Student: How does a binder cover a site where greasy side chains lie right beside charged ones? The target is an MPN domain-containing protein from Bacteroidota, possibly just one domain of it, and the binder is a helical miniprotein of 82 residues.

Target sequence: MMPVFADLNHEEFWILILNTANRVIGKQIISKGGLAGTVADPKIIFKTALEHNAAFIILAHNHPSGNLKPSTQDLQLTKKLVEGGKMLDLQVLDHLILTDKGYYSFGDQGLI

Starting binder: QLDEDAARALLALFGGDDAEILVEIIEVLTPEELRIFIRRLERSPRVRKVFRRYRRRIGSEDSLDAVEDFLEAMVKKRRRRQ

Here is the predicted structure of the unmutated complex.
């Protein structure tokens, strides 16, 4: 996992950048913040992926509350990134929500 | 080859919030990032599927140029200048 990520008392949203060989070639923070900073901007995510010429990305953020269930905003963001990514030949492989108690995977739930 | 205006028009055909987001990022891309963006649009299977539908309607094998001309004709006659 991302150990620093799971222990945070605030939300952070990150992407992992992968090349066509499925190798992680980078990770980028997309947003930091307290209660108001949970919103990741899909424009920033797409621009960041283009900057690194990503073939695939994995989305990851933490819930300091320990709640593994995605919010409505998490669901809407993920849908936008998956559908927009199809137009840009950019595959969102998964979206992970991390807590100190475990993780939730959109891929495991068939949402991706 | 798509230019910026043709890319915007093409994305407008898809509609919805996801396409609108892609139109919005065009304005913040560097020229190098815009070239990558356009290349990815052109090679995307989902975008090529739309091109195939429009190619059947307009009958052109140069589908990107034909789609660009078609879109410009539809959007307030912004199409090419001879």
């Amino acid at each position: 996992m991302m150990p620093v990520f799971a222990d945070l008392n605030h939300e952070e949203f990150w992407i992992l950048i992968l090349n066509t060989a499925n190798r992680v070639i980078g990770k980028q923070i997309i947003s930091k913040g307290g209660l108001a900073g949970t919103v990741a901007d899909p424009k920033i995510i797409f621009k960041t992926a283009l900057e690194h010429n990503a073939a695939f990305i994995i989305l990851a953020h933490n819930h300091p509350s320990g709640n593994l269930k995605p919010s409505t905003q998490d669901l809407q963001l993920t849908k936008k990134l998956v559908e927009g990514g199809k137009m840009l030949d950019l595959q969102v492989l998964d979206h992970l929500i991390l807590t100190d108690k475990g993780y939730y995977s959109f891929g495991d739930q068939g949402l991706i | 080859q798509l230019d910026e205006d043709a890319a915007r028009a093409l994305l407008a055909l898809f509609g919805g919030d996801d396409a609108e987001i892609l139109v919005e990022i065009i304005e913040v891309l560097t020229p190098e990032e815009l070239r990558i963006f356009i290349r990815r649009l052109e090679r995307s299977p989902r975008v090529r599927k739309v091109f195939r539908r429009y190619r059947r309607r307009i009958g052109s094998e140069d589908s990107l140029d034909a789609v660009e001309d078609f879109l410009e004709a539809m959007v307030k006659k912004r199409r090419r200048r001879q």

Tutor: It has to bury nonpolar surface while leaving charges either water or a partner. Every structure and outcome here is a prediction, with no measured affinity behind it.

Student: With the starting binder as the baseline, what does L29F do, in the loop after helix 2?

Tutor: It is predicted to bind more weakly. The binder's Leu29 rests against target Lys47 and Leu50, and with phenylalanine the model cannot place the binder reliably. A rigid ring may fit that spot poorly.

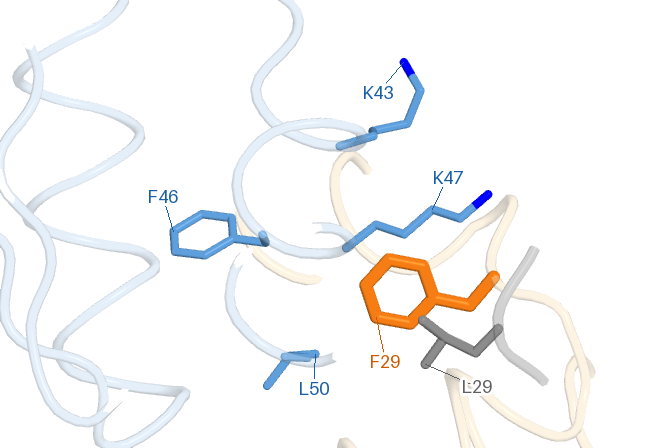
L29F is shown near target Lys43, Phe46, Lys47 and Leu50, with the old side chain gray, the new one orange and target residues blue. In every panel, a dashed line is a polar contact in that particular model; only those that persist from model to model count as bonds in the text.

Student: What about A19E+R40V+R46N, spread over three helices?

Tutor: That is computed to be unfavorable, and the pose becomes uncertain. In the baseline, binder Arg40 hydrogen-bonds to the target backbone at Asn53, Ala54 and Asp89, which a valine side chain cannot do. Binder Ala19 and Arg46 touch target Met87, and Arg46 also pairs with target Glu83. Any of the edits could be responsible.

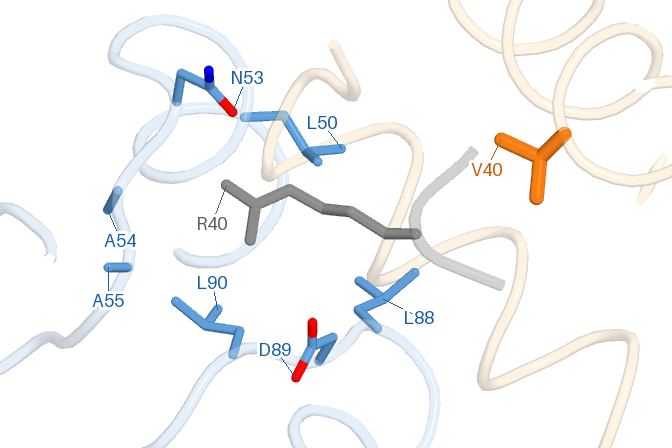
R40V is laid onto the baseline pose near target Asn53, Ala54, Leu88 and Asp89.

Student: And E24M+I25Y+S44A?

Tutor: The design is less likely to bind, by the model, which finds no dependable arrangement. The edits remove binder Glu24's salt bridge to target Lys43, put a large ring where Ile25 meets that lysine, and delete the hydroxyl of Ser44, a loop residue that hydrogen-bonds to the target backbone at Lys86 and Met87. Their effects cannot be separated.

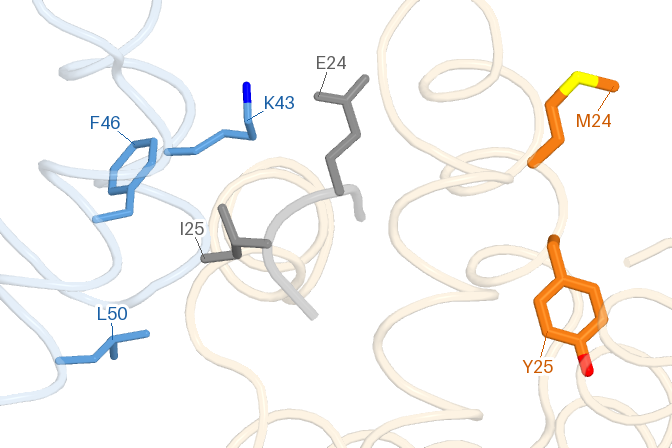
I25Y and E24M are overlaid on the baseline pose beside target Lys43, Phe46 and Leu50.

Student: How does I21G fare, in helix 2?

Tutor: Weaker binding is predicted, with no clear docking position. Binder Ile21 lies against target Phe46 and Lys80. Glycine has no side chain to cover them and also tends to loosen a helix, so either loss could matter.

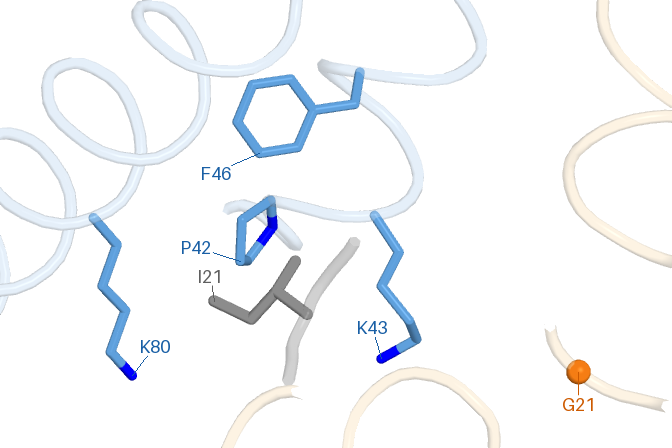
I21G is placed on the baseline pose near target Pro42, Lys43, Phe46 and Lys80.

Student: What happens with R43L, in helix 3?

Tutor: The edit is computed to be unfavorable. Binder Arg43 forms a salt bridge with Asp89 in a target loop. Leucine would leave that carboxylate without its partner, which may be why the model no longer settles on a complex.

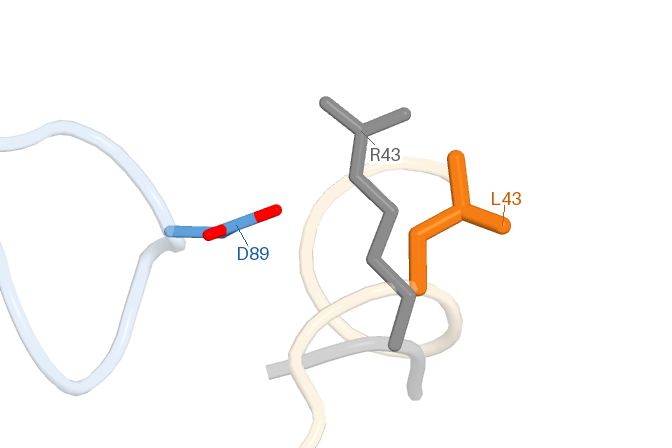
R43L is shown beside target Asp89.

Student: And R40Q, in the same helix?

Tutor: This design is predicted to bind more weakly, and its placement is doubtful. Here the loss of binder Arg40 is isolated. Glutamine can donate hydrogen bonds, but it is shorter and neutral, so reaching the target's backbone carbonyls probably takes arginine's length and broad, charged tip.

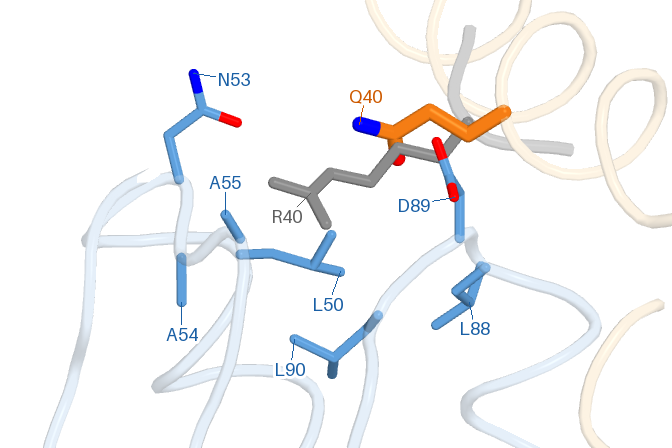
R40Q is superimposed on the baseline pose near target Asn53, Ala54, Leu88 and Asp89.

Student: What comes of E24M+P45F?

Tutor: By the model, binding is less likely, and no trustworthy pose emerges. The salt bridge from binder Glu24 to target Lys43 is again removed. Binder Pro45 only grazes target Asp89, but proline often suits the start of a helix, as here in helix 4. Neither edit can be blamed alone.

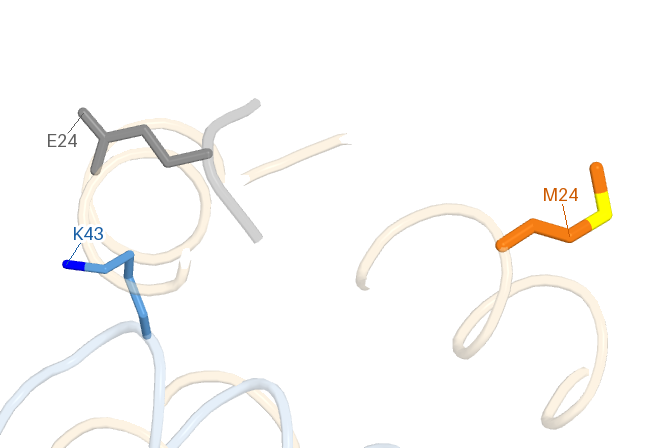
E24M is laid onto the baseline pose next to target Lys43.

Student: How about F14I+I21T+R40V?

Tutor: Together they are computed to be unfavorable, leaving the binding mode unresolved. Binder Phe14, in helix 1, covers target Met87, and binder Ile21 covers target Phe46 and Lys80. Both side chains shrink while Arg40's hydrogen bonding is removed. R40Q suggests that losing the arginine could be enough.

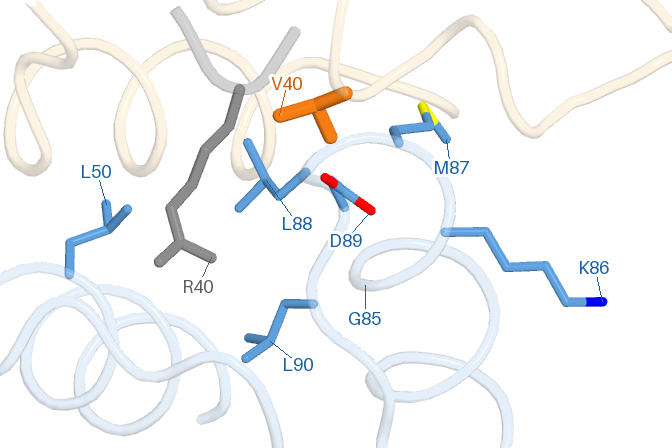
R40V is overlaid on the baseline pose near target Leu50, Met87, Leu88 and Asp89.

Student: What does D18L+I25V+R46L do, in helices 2 and 4?

Tutor: It is predicted to bind more tightly and becomes the baseline. Binder Asp18 sits close to target Glu83, acid against acid, whereas Leu18 packs against target Glu83, Gly84 and Met87. Binder Val25 keeps the contact with target Lys43 and adds Phe46. Binder Leu46 gives up the salt bridge to Glu83 and only brushes the target. Trading repulsion for packing is a plausible gain, though no edit is isolated.

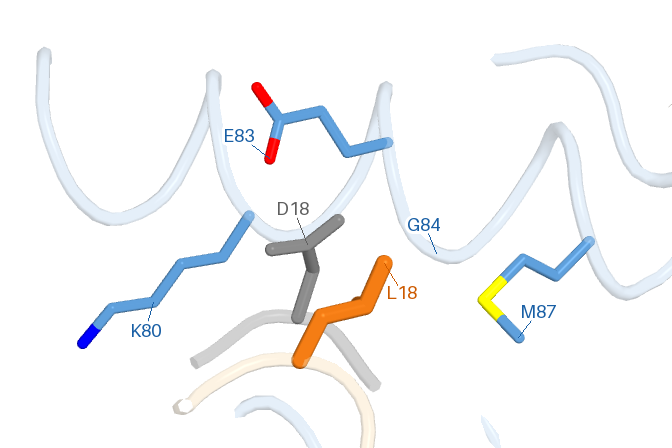
D18L is shown with target Lys80, Glu83, Gly84 and Met87.

Student: On that baseline, what about E33T, in helix 3?

Tutor: The edit is computed to be favorable and is carried forward. Binder Glu33 pairs with target Lys47 but also lies near the like charge of target Glu51. Neutral Thr33 nestles against target Leu50 and Glu51. Relief of repulsion and the new packing seem to outweigh the loss of the salt bridge, of binder Val28's backbone hydrogen bond to Lys47, and of binder Leu29's contact with Leu50.

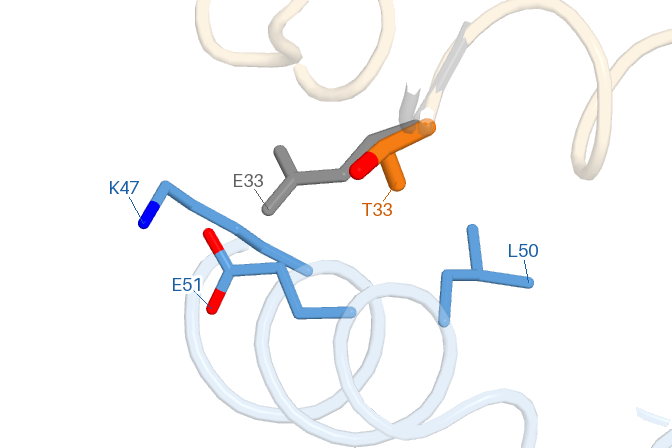
E33T is shown beside target Lys47, Leu50 and Glu51.

Student: And I21L+V28I, both in helix 2?

Tutor: The model makes this design more likely to bind, so it is the new baseline. Binder Ile21 touches target Pro42, Phe46 and Lys80, while Leu21 meets Pro42 and Lys43. Binder Val28 reaches only target Lys47, but Ile28 spans Lys43 too. Lysine has a long hydrocarbon stem, and either edit may help by covering it.

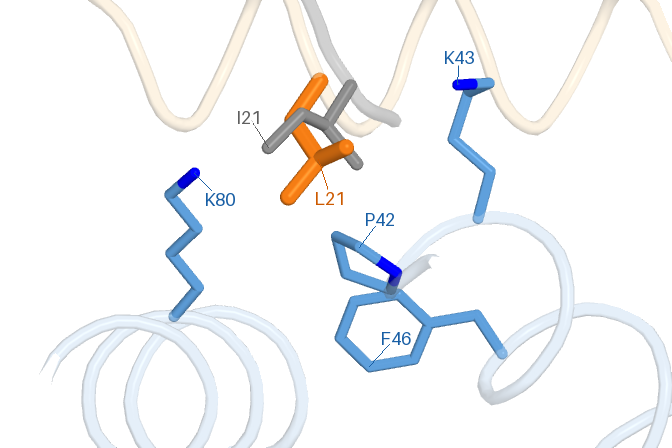
I21L is shown among target Pro42, Lys43, Phe46 and Lys80.

Student: What is the result of L22F+S44G?

Tutor: Tighter binding is predicted, and both edits join the baseline. In helix 2, binder Leu22 contacts target Phe46 and Met87, and Phe22 extends to Gly84 and Leu88. Binder Gly44 loses serine's hydrogen bond to the target's Lys86 backbone. Nearby, target Met87 exchanges binder Phe14, Leu18 and Leu41 for Pro45, while Leu41 gains target Leu88. The ring may fill this nonpolar patch better, but a change in the loop could also contribute.

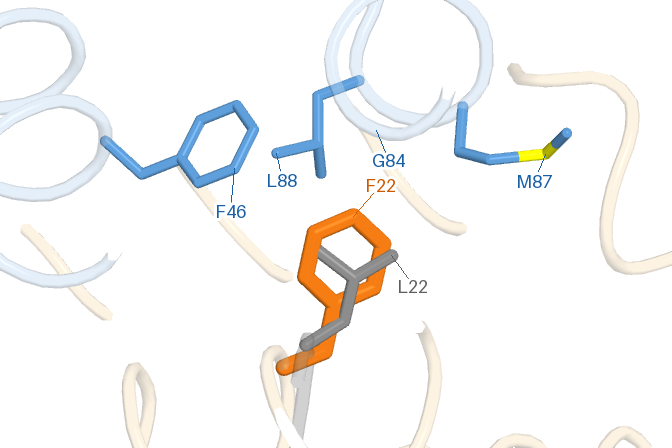
L22F is shown with target Phe46, Gly84, Met87 and Leu88.

Student: How does I26V+V47A fare, in helices 2 and 4?

Tutor: It is predicted to bind far more weakly. Neither binder position holds a steady target contact before or after. Elsewhere, the losses include binder Leu21's packing with target Lys80 and binder Glu24's with target Lys43. Trimming these side chains may disturb the binder's own fold, though the contacts do not explain so large a drop.

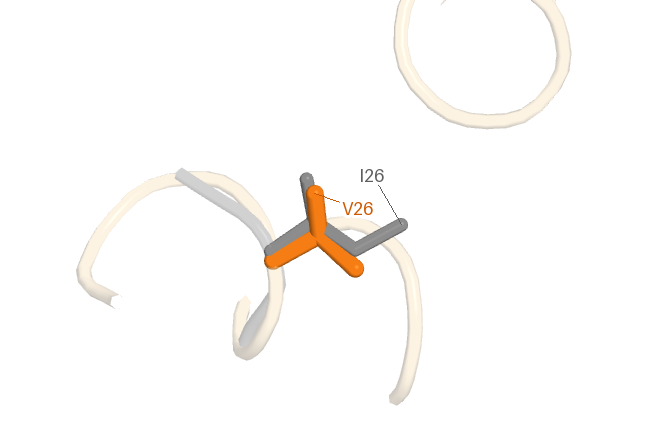
I26V is shown with no target residue close enough to draw.

Student: And A19I, in helix 2?

Tutor: That edit is computed to be unfavorable. Binder Ala19 has no lasting target contact in this baseline, and Ile19 merely skims target Met87. Binder Leu21 loses target Lys80, and binder Lys49 loses Met87, so the added bulk may nudge the helices out of position.

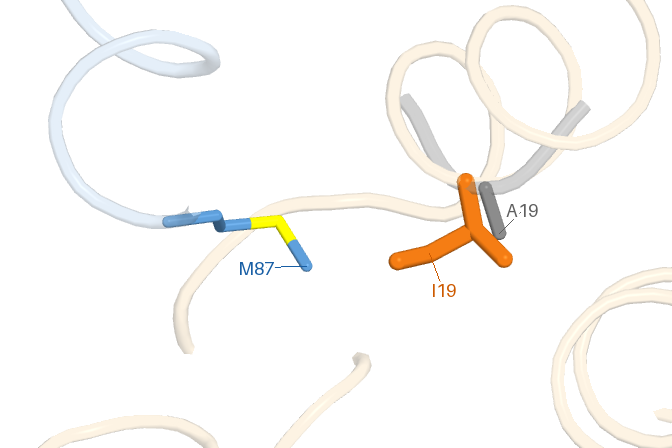
A19I is shown near target Met87.

Student: What about R35E+V47A, in helices 3 and 4?

Tutor: Binding is less likely, by the model. Neither the old nor the new residues engage the target steadily, and only binder Lys49's contact with target Met87 disappears. The charge reversal might upset interactions within the binder, but the interface offers little explanation.

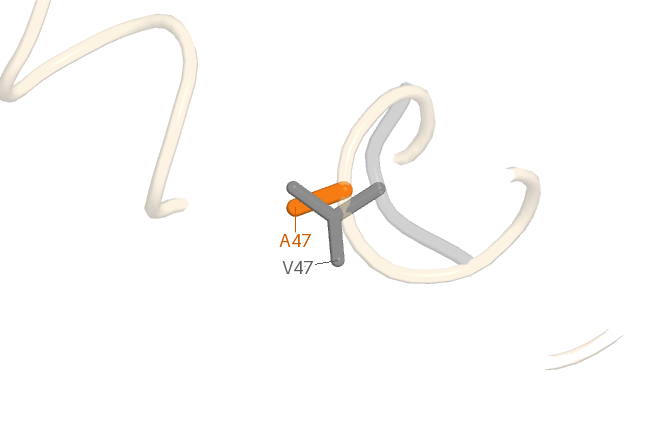
V47A is shown without target residues, none being near enough to draw.

Student: What happens with V25A+L29V?

Tutor: The pair is computed to be strongly unfavorable, and the model cannot dock the design with confidence. Binder Val25 covers target Lys43 and Phe46, and binder Leu29 leans on target Lys47. Shortening both probably leaves a gap along that target helix.

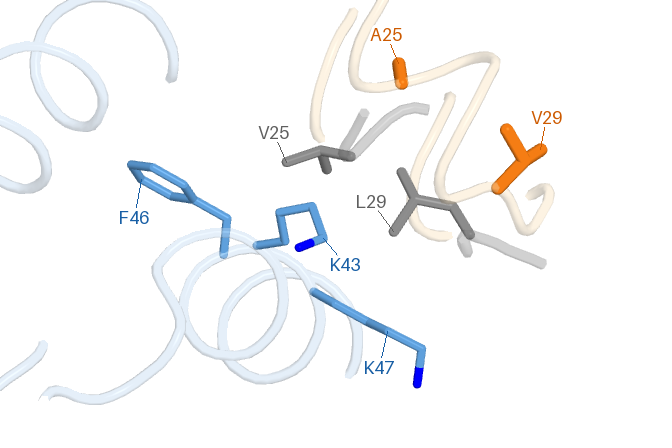
L29V and V25A are laid onto the baseline pose beside target Lys43, Phe46 and Lys47.

Student: And V50A, in helix 4?

Tutor: Much weaker binding is predicted. Neither valine nor alanine at this binder position keeps a target contact, yet binder Leu21 and Lys49 slip from target Lys80 and Met87, respectively. Val50 may support the helical bundle, although the contacts leave the cause open.

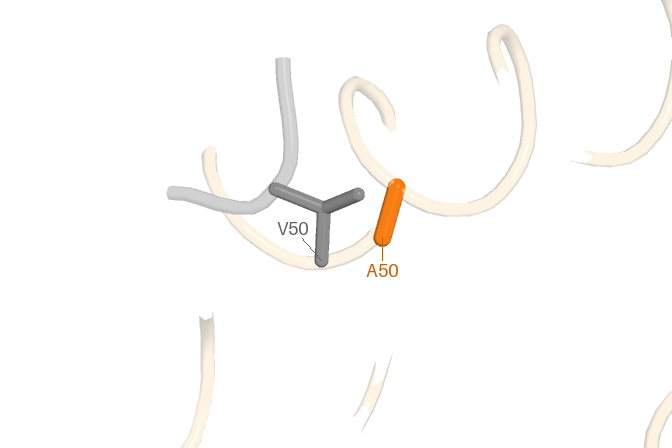
V50A is shown with no target residue in drawing range.

Student: What does V47A do by itself?

Tutor: Predicted binding is essentially unchanged, and the baseline stays. Neither binder Val47 nor Ala47 contacts the target consistently. This points to I26V and R35E as the likely causes of the earlier losses, either alone or in combination with V47A.

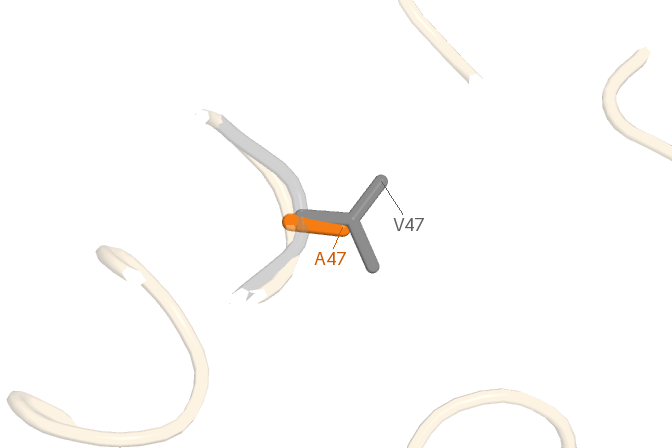
V47A is shown, with the target too distant to be drawn.

Student: How about V25A+L41A, in helices 2 and 3?

Tutor: The design is far less likely to bind, by the model, and has no reliable pose. Binder Val25 meets target Lys43 and Phe46, and binder Leu41 meets target Leu88. Alanines probably leave both areas poorly covered. Both designs containing V25A fall sharply, which casts suspicion on it without isolating it.

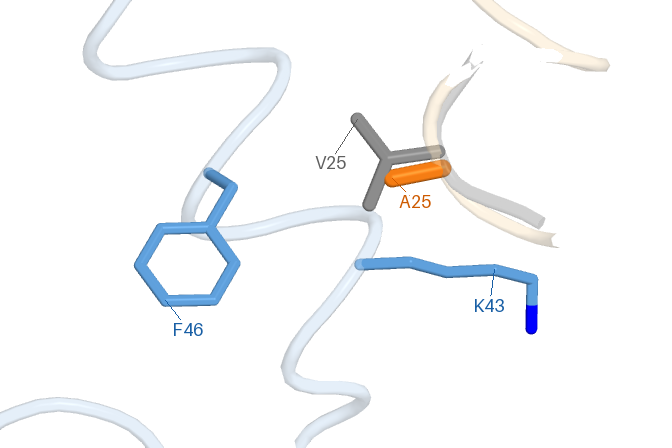
V25A is shown next to target Lys43 and Phe46.

Student: Which design comes out best overall?

Tutor: The one carrying D18L+I21L+L22F+I25V+V28I+E33T+S44G+R46L. It is predicted to bind far more tightly than the start, with a confidently modelled interface.

Final binder: QLDEDAARALLALFGGDLAELFVEVIEILTPETLRIFIRRLERGPLVRKVFRRYRRRIGSEDSLDAVEDFLEAMVKKRRRRQ

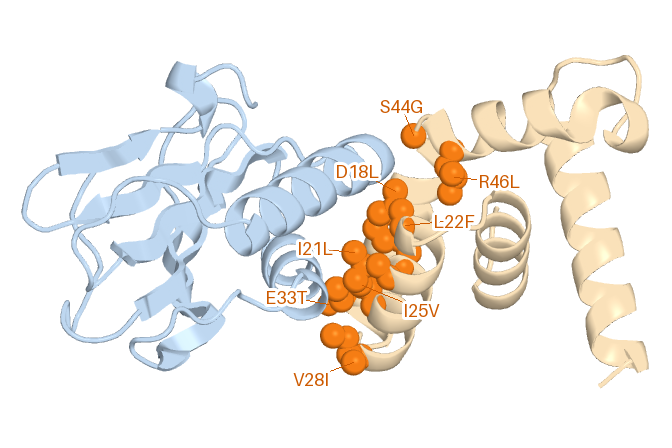
The whole final complex is shown with the target pale blue, the binder pale orange and side chains that differ from the start as orange spheres.

Student: So what does this target want from a binder?

Tutor: The predictions favor a nonpolar face along helix 2. Binder Phe22 covers target Phe46, Gly84, Met87 and Leu88, while binder Leu21, Val25, Ile28 and the adjoining Leu29 line the target helix from Pro42 to Lys47. From helix 3, binder Phe37 and Leu41 complete the cover over target Leu50 and Leu88.

At the target's loops, they favor arginines: binder Arg40 for backbone hydrogen bonds and binder Arg43 for a salt bridge to target Asp89. Beside target Glu83 and Glu51, they favor uncharged side chains, here binder Leu18 and Thr33.

They argue against acids facing those glutamates, cutting the nonpolar contacts down to alanine or glycine, and adding bulk at binder positions 19 and 29. They also favor keeping binder Val50 and probably Ile26, even though neither steadily touches the target.